How does a binder grip a surface where greasy side chains, polar groups and the backbone of beta strands lie side by side? It has to cover the hydrocarbon while finding partners for any polar groups it takes away from water. That is the problem here for a 121-residue nanobody, whose target is a STAS/SEC14 domain-containing protein from Mesonia, or possibly one domain of it. All structures and binding effects described here are computed, and none is measured.

The target sequence is: MPRTSPIIVISNEISTVEIYESYAISTITEGLALDHEHIDWFSDLFDKYYPNTKFGYIANRVNAYSINPLTYYRTAQYKNLSAFAIVCKSQRQKDMAFYEKRFYNKPFNVFMEIENAINWVEETI

The starting nanobody is: QVQLQESGGGLVQPGGSLRLSCAASGRTSNINIMSWFRQAPGKEREFVATAIPGSGRTFYADSVQGRFTVSRDNAKNTVYLQMNSLKPEDTAVYYCAINEPVRRIRDPDYWGQGTQVTVSS

Structure prediction before any mutation:
Amino acid sequence: MPRTSPIIVISNEISTVEIYESYAISTITEGLALDHEHIDWFSDLFDKYYPNTKFGYIANRVNAYSINPLTYYRTAQYKNLSAFAIVCKSQRQKDMAFYEKRFYNKPFNVFMEIENAINWVEETI
Amino acid sequence: QVQLQESGGGLVQPGGSLRLSCAASGRTSNINIMSWFRQAPGKEREFVATAIPGSGRTFYADSVQGRFTVSRDNAKNTVYLQMNSLKPEDTAVYYCAINEPVRRIRDPDYWGQGTQVTVSS
């Protein structure tokens, strides 16, 4: 499928986030330890760009970073977030993403190619 | 505080190739968004290509998709545009552009001087 460009790009010390009409693609900064304060930032971002619409989130794992898995229960409470996808570069990343899936009780899937994640999110929301 | 210097423009025959370079200096970082735009005589400046920082994902205007390739060297703060299969319609001044990290791609904060590309027999 032809790739459409994002509406807006936000880039800071936490992530580079590509905003699309019904989904966002996030590339977390190398070496970041994601914790509750970063979830607050993402929540504010999503309230700004997806205030009244269901949307999907795609974690594009280009960089190595860690996440406190307890933050997933907060993320799951965000009502308009309807699909959570992780795009991995390696089998090791894929194994870790499947471990993380256990902490998230809404639609969650793992992919090796970003286009497959986009398609799945668009079908699920 | 940001300076952009384009190079690599010139005269080329239809079907030819050119490689443009743009070096950024001053207050820049690897999280700034770097893009290529162009402006033909009598037309508005239009988006050509960008490479997203971090991910390295690339995006192109429909008119250049499949013919142009954008790439970025973060260590050199340099963005490149490889232009293949050039057409007379590609004749324009090509501008390098840079955004502050929280901006629309199509509304850059800083512009280079531009480099002329002319595709003519």

Numbering runs sequentially along each chain and follows no antibody scheme. Every substitution is in the nanobody, and each variant is built on and compared with the template, the best design up to that point.

What does I33->L do in CDR1? Computed binding goes up, and this variant becomes the template. I33 rests against target V9, whereas L33 makes no consistent contact with the target, so the contacts do not explain the gain. Leucine is the same size as isoleucine but branches farther from the backbone, which may change how the loop settles.

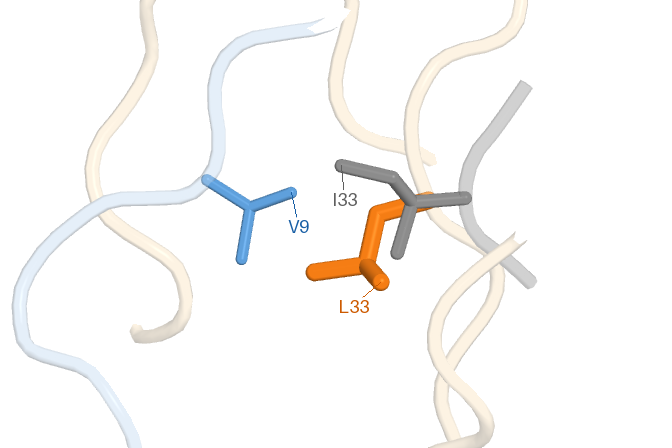
I33->L beside target V9, with the old side chain in gray, the new one in orange and target residues in blue. Dashes in these pictures mark polar contacts in a single prediction; the text counts only contacts that most of the models share.

What follows from P101->G in CDR3? Computed binding holds about level, so P101 stays. The proline grazes target S11, and the glycine grazes target V9. Elsewhere, the binder's L33 meets target V9 and its I105 gains a backbone hydrogen bond with target I7. Glycine frees a backbone that proline restrains, and the cost of that flexibility may offset the added contacts.

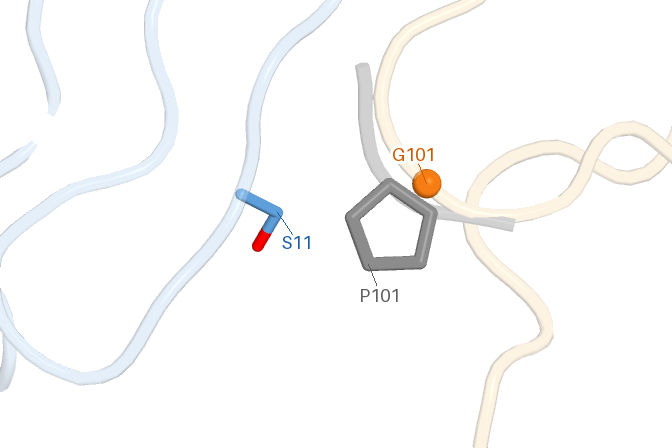
P101->G with target S11.

How does CDR2 respond to R57->M with F59->S? Computed binding goes down sharply, and the pair is dropped. In the template, R57 forms a salt bridge with target E18, hydrogen bonds to target Y20 and leans on target I114, while F59 covers target T4, S5 and P6. The variant cannot be placed reliably on the target. Methionine lacks arginine's charge and hydrogen bond donors, and serine lacks the broad ring, so either loss could be responsible.

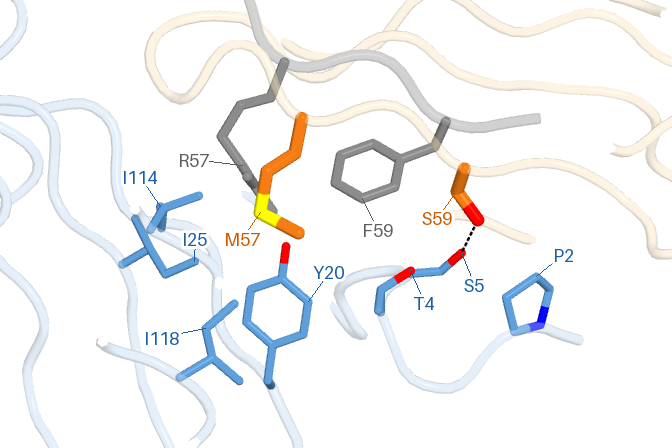
R57->M and F59->S with target residues including T4, S5, Y20 and I114.

What is the effect of P53->V, also in CDR2? It sends computed binding up, and V53 joins L33 in the template. P53 only brushes target T16, and V53 has no lasting target contact. The gains lie in other binder residues: N32 hydrogen bonds to target S11, L33 rests on target V9, and S55 hydrogen bonds to target E18. Removing the proline ring may let the loops sit in a way that serves these neighbors.

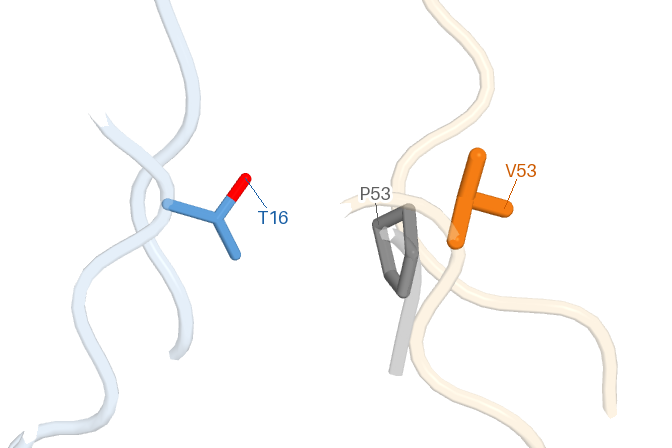
P53->V near target T16.

What happens with I52->V in CDR2 and P101->W in CDR3? Computed binding goes down a long way, and neither is kept. I52 lies against target V9 and E18, and P101 lightly touches target V9 and S11; the variant has no dependable docked arrangement. Valine shortens a contacting side chain, while tryptophan adds a large double ring close to the target strand. A gap, crowding or both could account for the result.

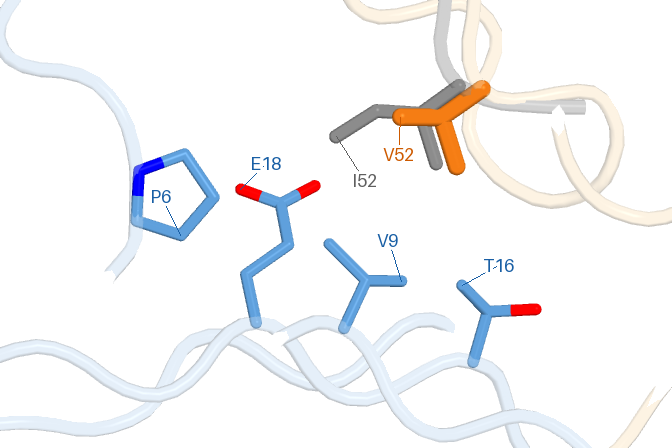
I52->V with target P6, V9, T16 and E18.

How does S55->L fare in CDR2? Computed binding goes down steeply, so the template keeps serine. S55 hydrogen bonds to target E18 and sits against target T27, but with leucine the modelled complex becomes uncertain. This substitution stands alone, so the loss belongs to position 55. The likely reading is that a small hydroxyl side chain suits this close, polar spot, while leucine needs more room and offers the carboxylate no partner.

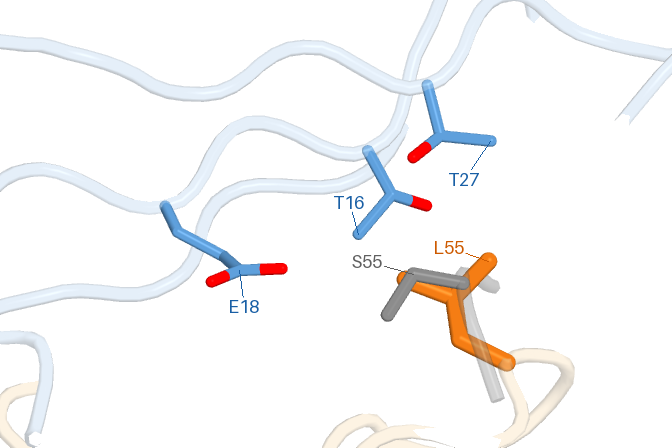
S55->L with target T16, E18 and T27.

What does P101->G do now that the template carries V53? Computed binding again stays about where it is, and proline remains. G101 replaces the proline's light touch on target V9 and S11 with a backbone hydrogen bond to S11. However, the binder's N32 loses its hydrogen bond to target S11, and its V102 loses a backbone bond with target V9. The exchange appears to bring no net benefit.

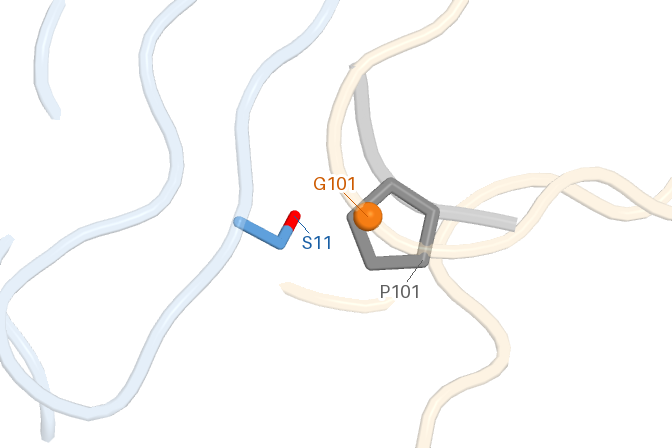
P101->G beside target S11.

What comes of pairing I52->V with G54->E in CDR2? Down goes computed binding, by a wide margin, and the template is unchanged. I52 contacts target V9 and E18, and G54 skims target T16, T27 and N63; no trustworthy placement emerges for the variant. Glutamate brings bulk and negative charge where there was no side chain, on a loop facing the acidic target E18. I52->V has now appeared in two large losses, but never alone, so its share is unknown.

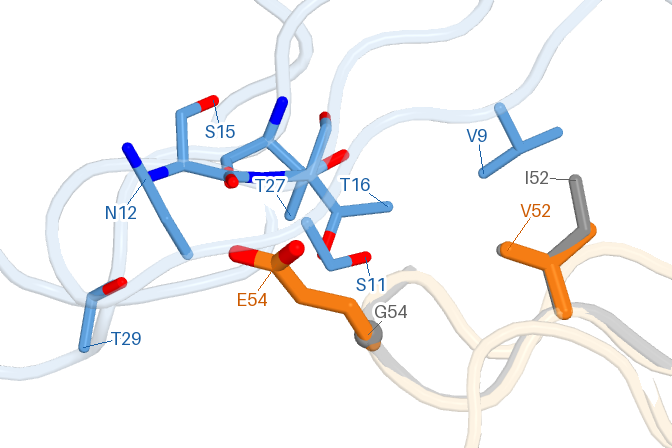
I52->V and G54->E laid onto the earlier design's pose, with target residues including V9, T16 and T27.

What do N32->A in CDR1 and P101->G and P108->A in CDR3 do together? Computed binding goes up, and all three enter the template. N32 lies against target V9 and hydrogen bonds to its backbone and to target S11, whereas A32 merely grazes S11. G101 gains a backbone bond with target S11, the binder's V102 loses its backbone bond with target V9, and position 108 has no consistent target contact either way.

These contacts offer no clear reason for the gain. P101->G was neutral alone, which points toward one of the alanines or the combination, without singling out any substitution.

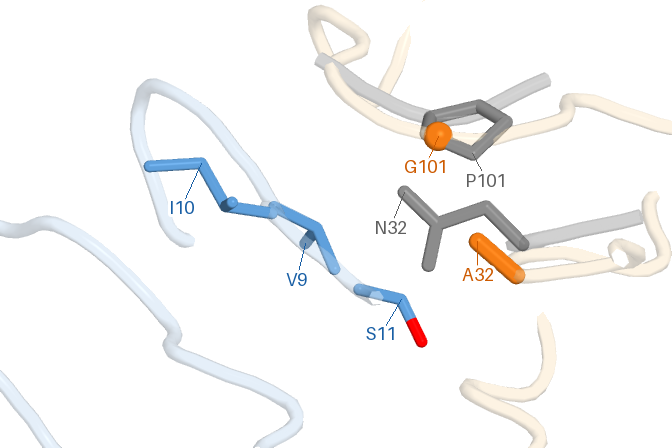
N32->A and P101->G with target V9, I10 and S11.

Where do L33->I in CDR1 and V102->A in CDR3 lead? They take computed binding up, and both are carried forward, restoring the original residue at 33. Leucine and isoleucine both contact target V9 here, and alanine keeps valine's contact with target I10. The binder's G101 loses its backbone bond with target S11, and its R104 stops resting on target I8, so the contacts leave the improvement unexplained. The smaller A102 may ease the fit, or the preference at 33 may depend on its surroundings.

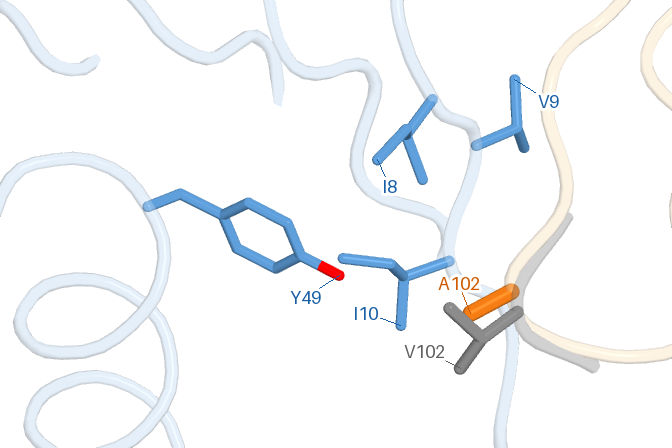
V102->A with target I8, V9, I10 and Y49.

What about R57->I in CDR2 with G101->S and R104->I in CDR3? Computed binding goes down heavily, and all three are discarded. R57 has its salt bridge to target E18, its hydrogen bond to Y20 and its contact with I114, although it also lies near the like-charged target R3. G101 and R104 only brush the target strand, within the stretch from I7 to S11. The variant's position on the target is unresolved. Losing the R57 network is a plausible cause, as in the earlier R57->M variant, but neither variant isolates it.

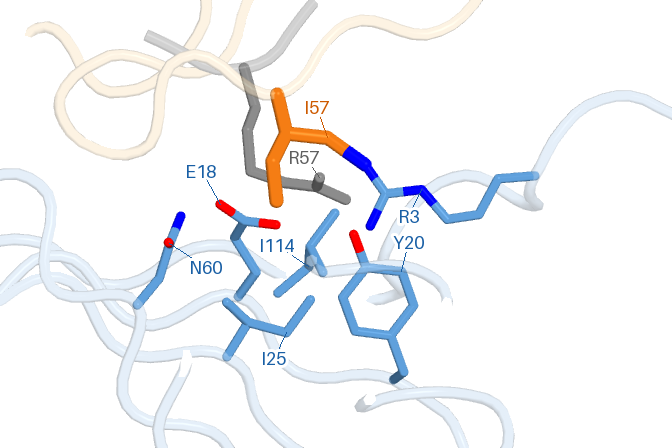
R57->I with target residues including R3, E18, Y20 and I114.

How does I33->W play out in CDR1? The substitution drives computed binding far down, and isoleucine stays. Both side chains lie against target V9, so the contact itself does not account for the difference. Since isoleucine and leucine have each served here, the position probably suits a medium aliphatic side chain and has trouble accommodating a rigid indole.

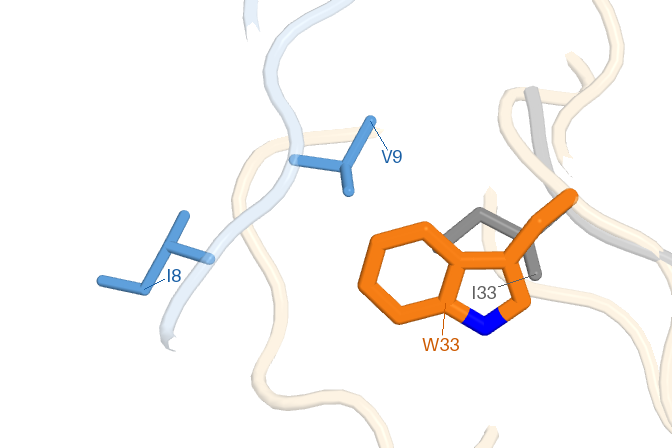
I33->W with target I8 and V9.

And A32->H, one position earlier? Computed binding goes down, and the template retains alanine. H32 presses against target S11, which A32 only grazes, and the binder's Q65 gains contact with target P2. More contact therefore need not mean a better design. The imidazole may crowd the strand or bury polar atoms without a hydrogen bond to compensate.

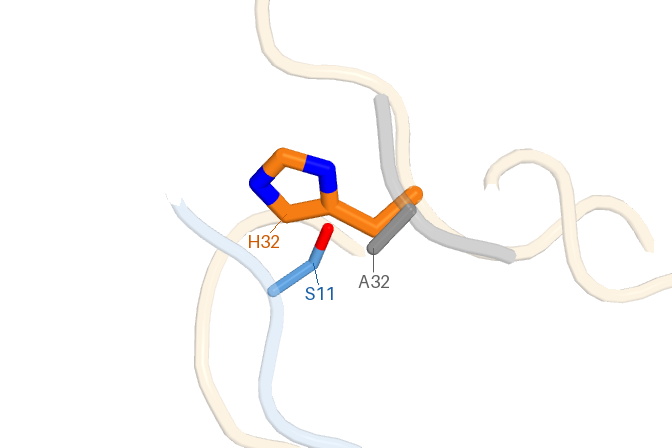
A32->H beside target S11.

What results from I52->N with S55->E in CDR2? Computed binding goes down drastically, and the pair is set aside. I52 rests on target V9 and E18, while S55 donates a hydrogen bond to E18 and touches target T27. The variant settles into no credible complex. Asparagine puts an amide into a largely greasy contact, and glutamate brings a negative charge toward target E18. Either could hurt, and the result is consistent with the preference for a small residue suggested by S55->L.

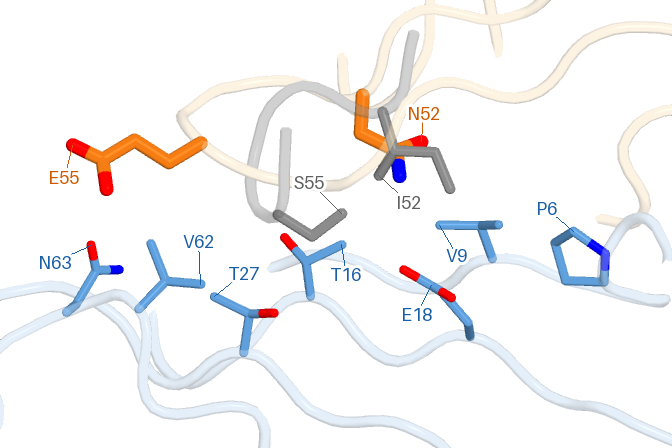
I52->N and S55->E with target residues including V9, E18 and T27.

How do F59->M in CDR2 and G101->N in CDR3 perform? With these two, computed binding goes up, and the variant becomes the template. F59 spreads over target R3 through P6, while M59 touches only P6. N101 turns glycine's faint contacts into a firm one with target S11, including a hydrogen bond to its backbone.

Other binder residues adjust too: A32 reaches target V9, F47 reaches target P2, and R57 gains target I25 while no longer lying near target R3. Meanwhile I52 leaves target V9, and S55 loses its hydrogen bond to target E18. The new amide bond and the relief of charge repulsion may outweigh these losses, though the two substitutions cannot be credited separately.

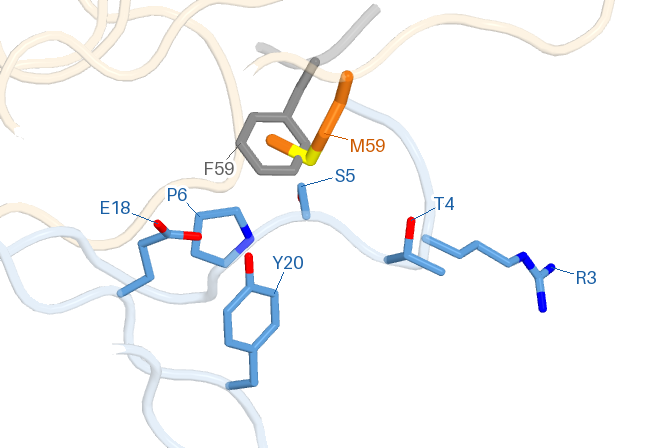
F59->M with target residues including R3, T4, S5 and P6.

What do R103->E and I105->L do in CDR3? Computed binding goes down greatly, and neither is adopted. I105 lies along target P6, I7 and I8 and shares a backbone hydrogen bond with I7; L105 keeps only the P6 contact. Position 103 touches the target strand lightly with either charge. The binder's F47 gains target M1 and its I52 regains target V9, evidently without making up the loss. Isoleucine's beta branch favors an extended backbone, so leucine may weaken the strand pairing, although the charge reversal could also contribute.

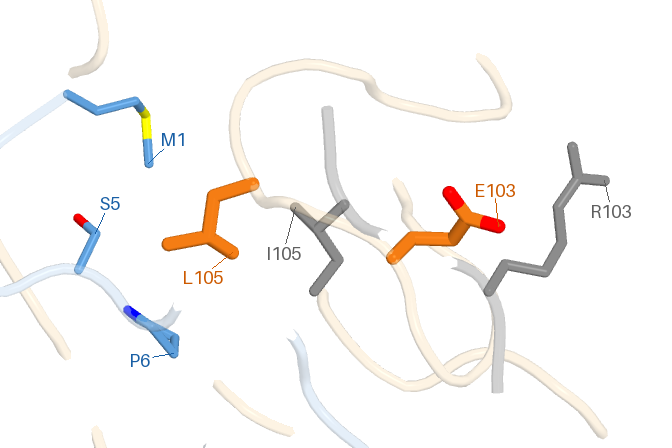
R103->E and I105->L with target M1, S5 and P6, the old binder laid onto the new pose.

The best design overall is the template that emerges from F59->M and G101->N. Its computed binding is far above that of the start, and its interface is predicted with confidence. It carries N32->A, P53->V, F59->M, P101->N, V102->A and P108->A, with isoleucine back at 33.

Its sequence is: QVQLQESGGGLVQPGGSLRLSCAASGRTSNIAIMSWFRQAPGKEREFVATAIVGSGRTMYADSVQGRFTVSRDNAKNTVYLQMNSLKPEDTAVYYCAINENARRIRDADYWGQGTQVTVSS

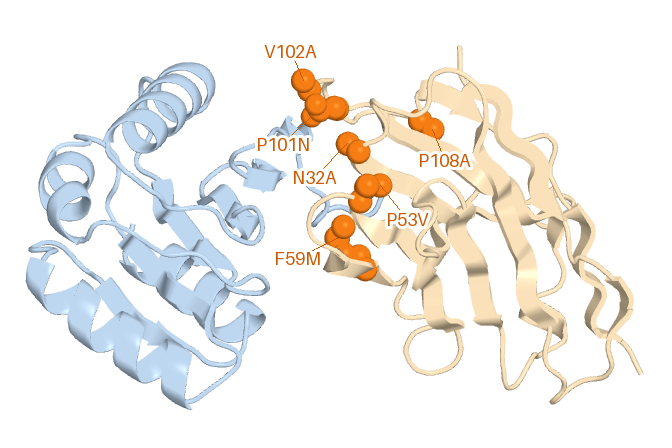
The whole final complex, with the target in pale blue, the binder in pale orange and side chains that differ from the start as orange spheres.

For this target, the predictions favor a CDR3 that runs along the strand from I7 to S11. The binder's I105 and A102 pair backbone to backbone with target I7 and V9, and its N101 hydrogen bonds to the backbone of target S11. Around them, modest hydrophobic side chains fit well: the binder's A32 and I33 on target V9, and its M59 and I105 on target P6. The binder's F37, T50 and F47 cover target M1 and P2.

In CDR2, the predictions favor the long, positive R57, which pairs with target E18, hydrogen bonds to target Y20 and lies against target I25 and I114. Beside it they favor a small serine at 55 against target T27, an aliphatic isoleucine at 52, and valine over proline at 53. The clearest things to avoid are bulky rings at 32 and 33 and leucine at 55. Replacing I52, R57 or I105, or adding glutamate at 54, 55 or 103, also accompanies large predicted losses, though only ever in combination with other substitutions.